# Side-chain swaps in a minibinder against a dust mite protein

The target was the SH3-binding, glutamic acid-rich protein of the house dust mite Dermatophagoides farinae. The site considered here comprised one helix, the neighbouring strands and several loops.

Target sequence: MVVKVFISGISASKEVKKHQLRAQFLLDSYKIKYELIDIADPLLESQKEIMLQAAKRRNESMPPQPPQFFNDDQYCGDYEDLENANDNDQLFQFLKLEEDITIENGDGDENDLFNPTGETATKGNLVHF

The binder had 63 residues, arranged as two helices joined by a loop, and began without a reliably predicted position on the target.

Starting sequence: SADELEEYREDYQESYFDQQMEEMLKGYSPGEAARLRKARAEGKAERKELRRKRRAERRAAAQ

Co-folded model of the target and the binder:
């Protein structure tokens, strides 16, 4: 298994460059192994097409925006998804790096934000449901 | 060779991101900056080896 980060190299917009740099910082700080795939490299056109077919579009009139994250050939998400996962301490789950780990005790890592008591992280009254 | 040009381009890409990283690290403490530089250097080395393995596999398959 290898995490793949699809980037647009030197030609990327300022905002995309900042996102790509931030993503690399996060992965490096957790010592996560990953491969960089530059979609502007003509030798990588087949991999670019895989990203274009699988990745989500936040704006239907635009192609998927780098950076995009895969684990081998499985789509993980885009930059906003990465940051949300990191903010929720779920970065490894987001990158599917816990595939070999089963739930061992039933306190529910997949539901650690929910409990019968409703003590999960909330944002206002909507979460009381 | 084509492999040498590909490796040069990939190394240049990594170096470009290193320059941007140094600007960002100005906002970190010296200890955190050193930790992040070390993590970055290790990740770069790993990615370089992965790219070389992929190229070698492509050459072998093309024989």
């Amino acid at each position: 298994m290898v995490v793949k980060v699809f980037i647009s190299g030197i030609s990327a917009s300022k905002e995309v460059k900042k996102h790509q740099l931030r993503a690399q910082f996060l992965l490096d700080s957790y010592k996560i192994k990953y491969e960089l795939i530059d979609i502007a490299d003509p030798l990588l056109e087949s991999q670019k097409e895989i990203m274009l077919q699988a990745a989500k579009r936040r704006n239907e009139s635009m192609p998927p925006q780098p950076p995009q994250f895969f684990n081998d050939d499985q789509y993980c998400g885009d930059y906003e998804d990465l940051e949300n996962a990191n903010d929720n301490d779920q970065l490894f789950q987001f990158l599917k790096l816990e595939e070999d780990i089963t739930i061992e005790n039933g306190d529910g890592d997949e539901n650690d934000l929910f409990n019968p008591t409703g003590e999960t992280a909330t944002k206002g009254n909507l979460v009381h449901f | 060779s084509a492999d040498e040009l590909e490796e040069y381009r990939e190394d240049y890409q990594e170096s470009y991101f290193d320059q941007q990283m140094e600007e960002m690290l100005k906002g970190y403490s010296p200890g955190e900056a050193a930790r992040l530089r070390k993590a970055r250097a290790e990740g770069k080395a790993e990615r370089k080896e992965l790219r070389r393995k992929r190229r070698a596999e492509r050459r072998a398959a093309a024989q």

All structures and binding outcomes described here were computed rather than measured. Each variant was made from the running best, initially the starting design. Residues belong to the binder unless assigned to the target.

1. With R40K, R47E and L50F, predicted binding came out weaker than for the running best. These helix 2 swaps exchanged one basic group for another, reversed a charge and added a ring. Neither design had a dependable pose, so contacts could not explain the decline.

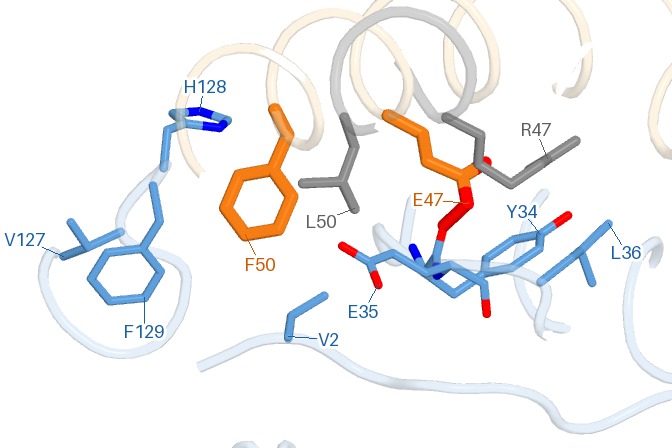
R47E and L50F are shown near target Y34, E35 and L36, with old side chains gray, new ones orange and target residues blue. These views use one predicted model apiece and draw its polar contacts as dashes; a bond that most other predictions lack is treated as absent in the text.

2. The R40P, E42L and R54I variant's affinity was estimated to be lower than that of the running best. Three charged residues in helix 2 became nonpolar, and placement remained uncertain. Proline, which lacks a backbone amide hydrogen, may also have disturbed the helix.

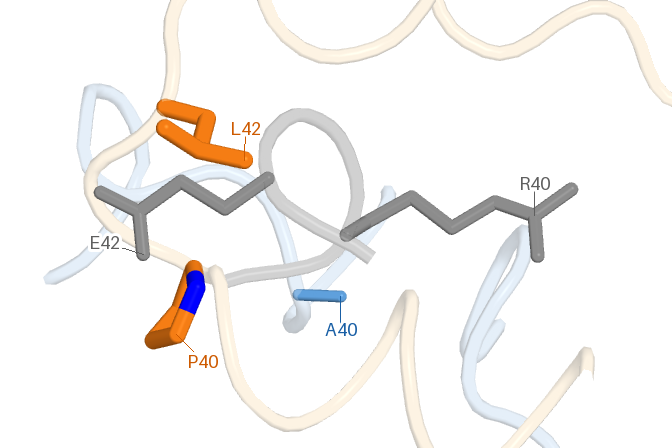
R40P and E42L are shown with target A40.

3. Against the running best, Y16W, F17H and R47K were predicted to make a poorer binder. Helix 1 received a larger ring and a more polar one, while position 47 stayed positive. No credible interface emerged.

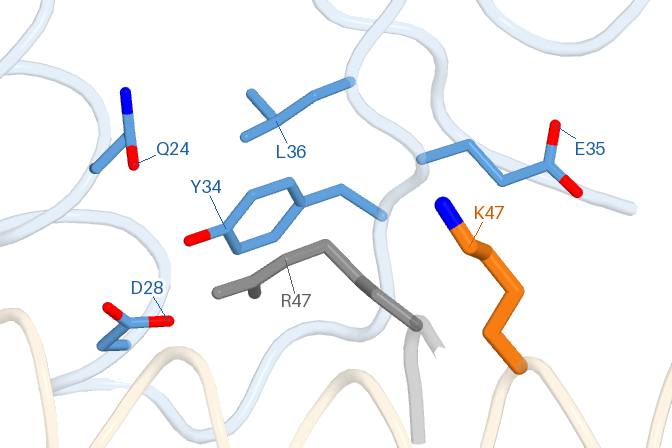
R47K is shown with target Q24, D28 and Y34.

4. For E6S, E42S and R47Y, modelled binding was lower. Replacing an acid in each helix with serine, and an arginine with tyrosine, left the binder without a settled position.

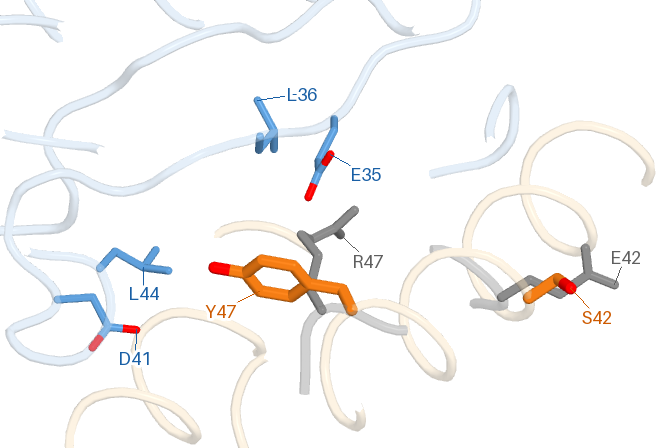
R47Y and E42S are shown with target E35, L36, D41 and L44.

5. As far as predicted binding went, E6M, F17Q and R47D were detrimental. Helix 1 lost an acid and an aromatic ring, and position 47 became negative. There were again no trustworthy contacts to interpret.

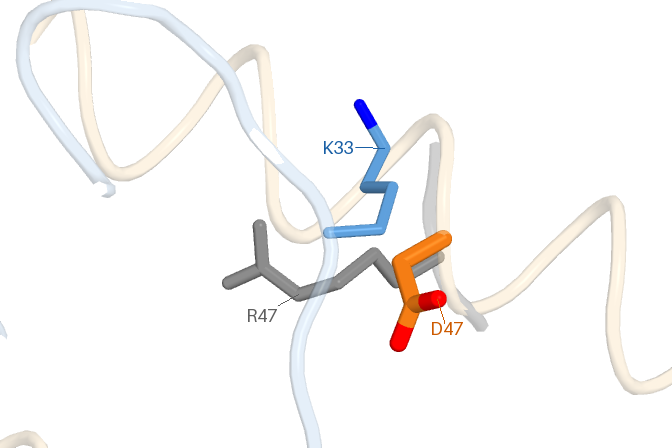
R47D is shown with target K33.

6. With E6M, R9Q and F17L, computed binding came out weaker than for the running best. Removing two charges from helix 1 and substituting leucine for its phenylalanine did not resolve where the binder sat.

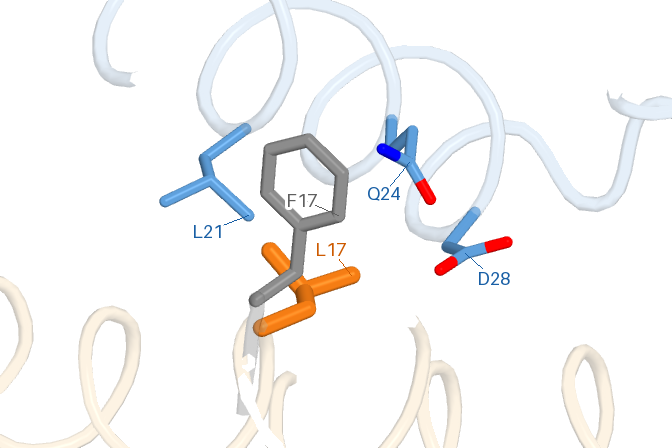
F17L is shown with target L21, Q24 and D28.

7. The R9L, L25F and R47E variant's affinity was estimated to be lower than that of the running best. Helix 1 gained hydrophobic surface and helix 2 an acid, but the pose stayed doubtful. The starting design was still the running best.

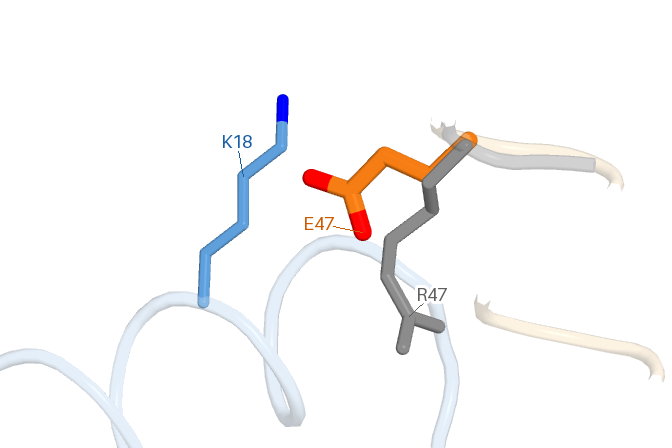
R47E is shown with target K18.

8. Against the running best, L5E, E10Y and E32W were predicted to make a far better binder. A defined interface appeared. In helix 1, Y10 lay against target L36, I37, D38 and D41, hydrogen-bonding to target D41 and the backbone of target D38. Tyrosine plausibly suited this acidic patch because it offered a ring and a hydrogen-bond donor where glutamate would have been repelled. In helix 2, W32 rested on target F114 and N115, whereas E5 in helix 1 had no persistent partner. The contacts pointed to the new aromatics, although neither was tested alone. All three swaps were carried forward.

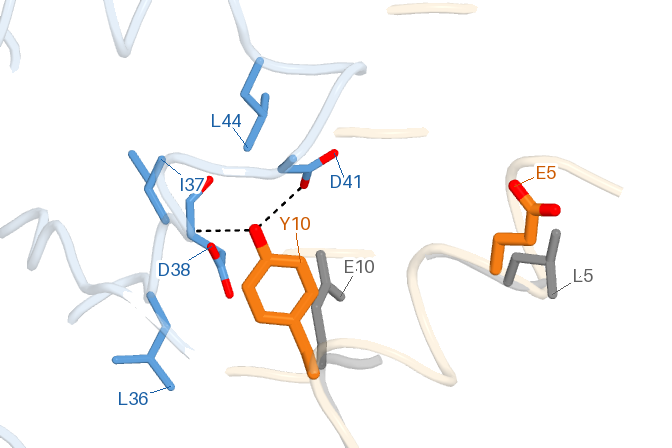
E10Y and L5E are shown with target L36, I37, D38, D41 and L44.

9. For E14Q, M24W and E42A, predicted binding was much lower. E14 had only grazed target Q24 and L36, and E42 target K31, while M24 in helix 1 had packed against target F25 and F129. The variant lost its defined pose. Rigid tryptophan may have fitted badly where flexible methionine had lain, though the removal of the acids could also have mattered.

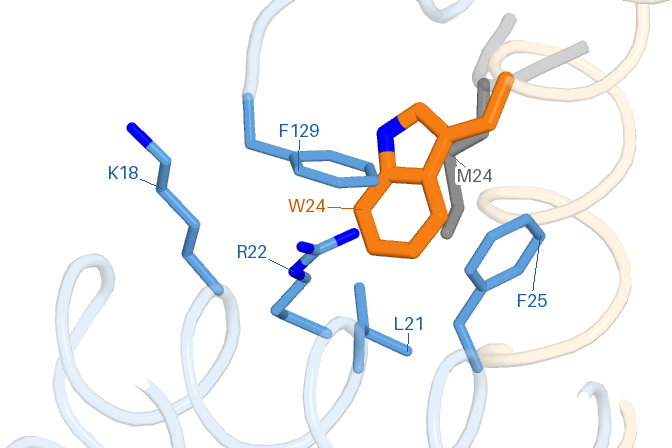
M24W is shown with target L21, F25 and F129.

10. As far as modelled binding went, R35T, A39V and R47D were strongly detrimental. In helix 2, R35 had brushed target D109 and L113, and A39 had sat against target K31. R47 had formed a salt bridge with target D28, hydrogen-bonded to target Y34 and lain along target Y34 and L36. The variant could not be placed reliably. A short, negative aspartate was unlikely to replace that arginine, and the beta-branched threonine and valine may have weakened the helix.

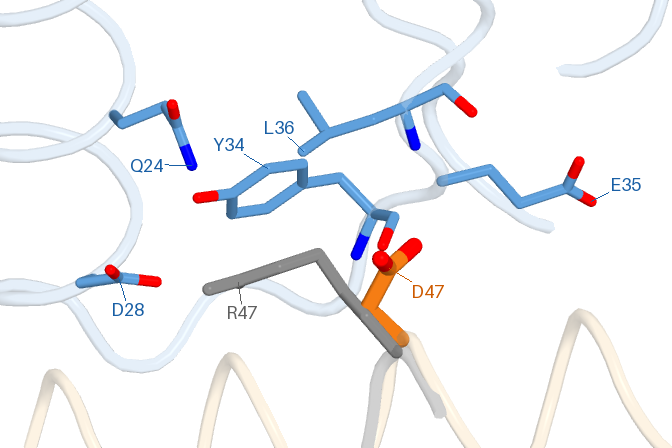
R47D is shown with target D28, Y34 and L36.

11. With A2Q, E6K and L36F, predicted binding came out far stronger than for the running best. In helix 1, E6 had sat close to the like charge of target D41; K6 removed that pairing while still touching target L43. In helix 2, F36 kept leucine's contacts with target F25 and S29 and also reached target D28. Q2 gave up alanine's marginal contact with target L43. Elsewhere, Y8 met target I10, Y12 hydrogen-bonded to target K17 and W32 reached target F25, while L50 left target K33 and R54 left target L44. Reduced repulsion and fuller aromatic packing probably contributed, in unknown shares. This variant became the running best.

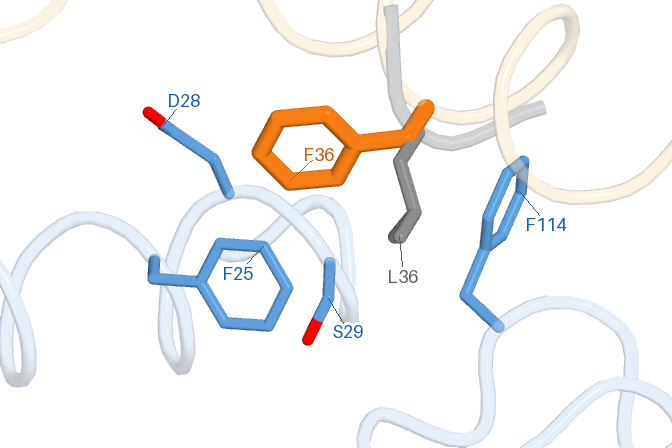
L36F is shown with target F25, D28, S29 and F114.

12. The L25N, R40K and L50I variant's affinity was estimated to be far lower than that of the running best. L25 in helix 1 had covered target F25; in helix 2, R40 had formed a salt bridge with target D28 and L50 had leaned on target E35. No dependable pose remained. Polar asparagine seemed a poor partner for a phenyl ring, but the conservative swaps could not be excused, since lysine lacks arginine's broad hydrogen-bonding group and isoleucine packs differently from leucine.

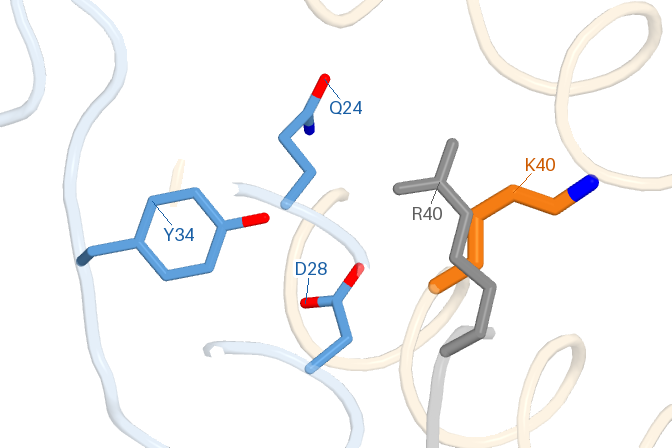
R40K is shown with target Q24, D28 and Y34.

13. Against the running best, Y10E, F17Y and F36L were predicted to make a much poorer binder. E10 lost tyrosine's packing and hydrogen bonds and put a negative charge beside target D41, while L36 no longer reached target D28. In helix 1, Y17 retained contact with target L21, Q24 and F25 and added a hydrogen bond to target D28. The pose shifted: Q13 engaged target Q20 and M24 met target L21, but R9 left target D38 and D41, and W32 left target F25. The new contacts apparently could not offset the losses, and the effect of Y17 itself remained unknown.

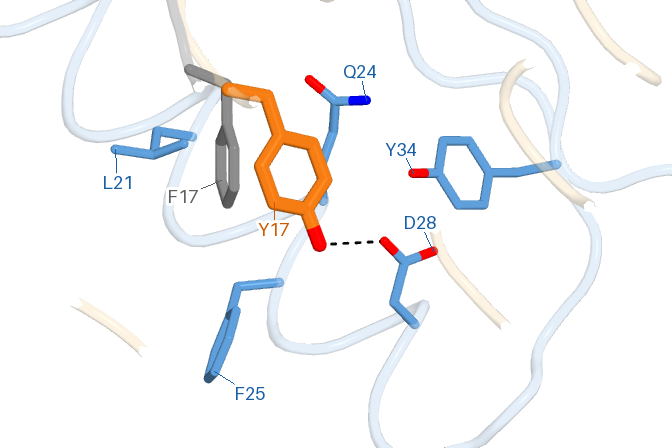
F17Y is shown with target L21, Q24, F25 and D28.

14. For Y12R, E14F and Y28E, computed binding was much lower. In helix 1, Y12 had lain against target G9 and I10 and hydrogen-bonded to target K17, and E14 had hydrogen-bonded to target Q24. In the loop, Y28 had rested on target F25. The binder's position became uncertain, and each swap offered a possible cause: a positive charge near a lysine, a ring unable to keep a hydrogen bond, or an acid against a hydrophobic surface.

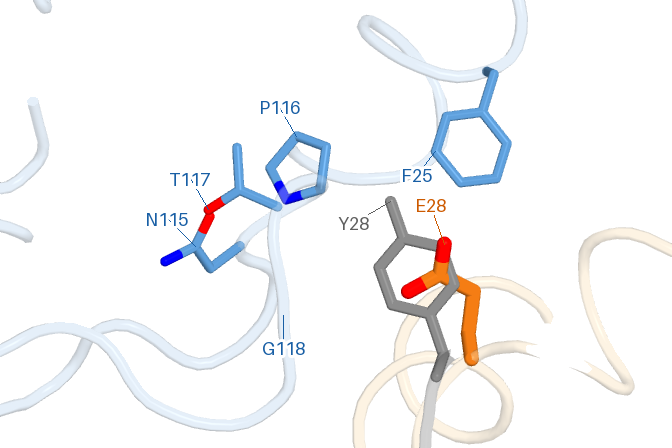
Y28E is shown with target F25, N115 and P116.

15. As far as predicted binding went, Y10L, S29A and F36L were severely detrimental. The defined pose disappeared. S29 in the loop had no lasting target contact, so the lost rings were the likelier cause. Leucine at position 10 brought no repelling charge, but could not reproduce tyrosine's hydrogen bonds to target D38 and D41. As in variant 13, position 36 also lost its ring beside target F25, so the two effects could not be separated.

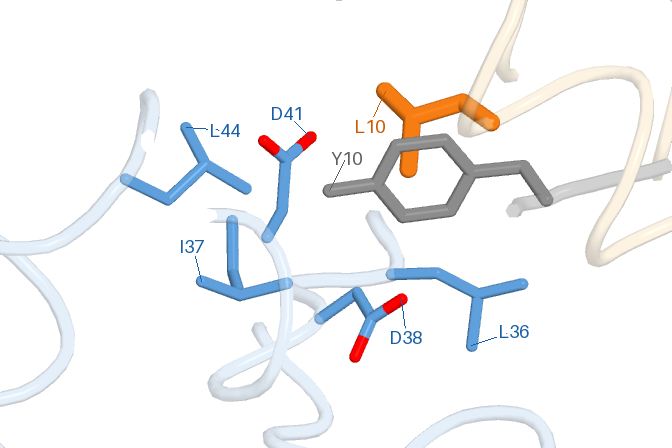
Y10L is shown with target L36, I37, D38 and D41.

16. With R9H, Y12F and W32H, modelled binding came out far weaker than for the running best. R9 had packed against target D38 and D41, whereas H9 hydrogen-bonded to target D38. F12, lacking the hydroxyl, lost both the bond to target K17 and the packing against target G9 and I10. H32 kept none of tryptophan's contacts with target F25, S29, F114 and P116, perhaps being too small and polar to span that helix and loop. The unchanged Y10 also stopped packing against target I37 and D41, suggesting that neighbouring contacts supported one another.

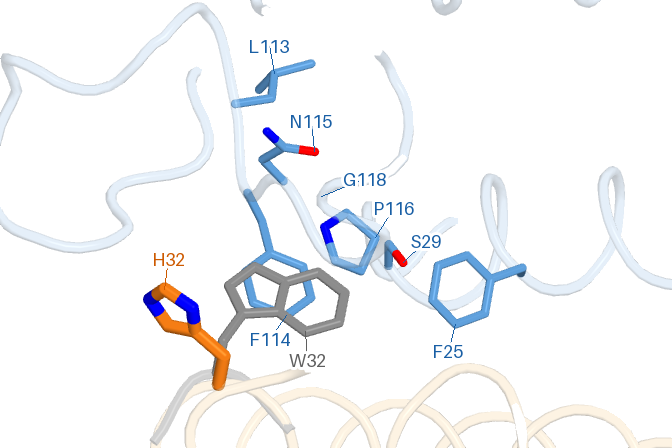
W32H is shown with target F25, S29, F114 and P116.

The best design overall was variant 11, carrying A2Q, L5E, E6K, E10Y, E32W and L36F. It had a confidently modelled interface and was predicted to bind far better than the starting design.

Final sequence: SQDEEKEYRYDYQESYFDQQMEEMLKGYSPGWAARFRKARAEGKAERKELRRKRRAERRAAAQ

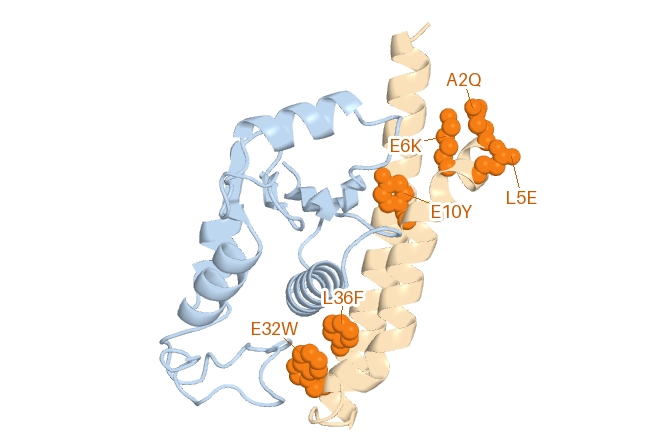
The final complex is shown with the target pale blue, the binder pale orange and side chains that differ from the start as orange spheres.

Taken together, the predictions favored hydrophobic and aromatic cover for target F25, supplied by F17, M24, L25, Y28, W32 and F36, with the large W32 also reaching target F114 and P116. At the acidic loop bearing target D38 and D41, they favored tyrosine at position 10, arginine at 9 and lysine over glutamate at 6. Tyrosine also suited position 12, where it combined packing with a hydrogen bond to target K17. Arginines at 40 and 47 paired with target D28, and R54 with target E35.

The predictions disfavored acids facing target D28 or D41, smaller or more polar side chains around target F25, and loss of the hydroxyls at positions 10 and 12. Added bulk was no general remedy, since the variant containing M24W fared badly. Because every variant combined several swaps, these preferences for individual positions remained inferences from the modelled contacts.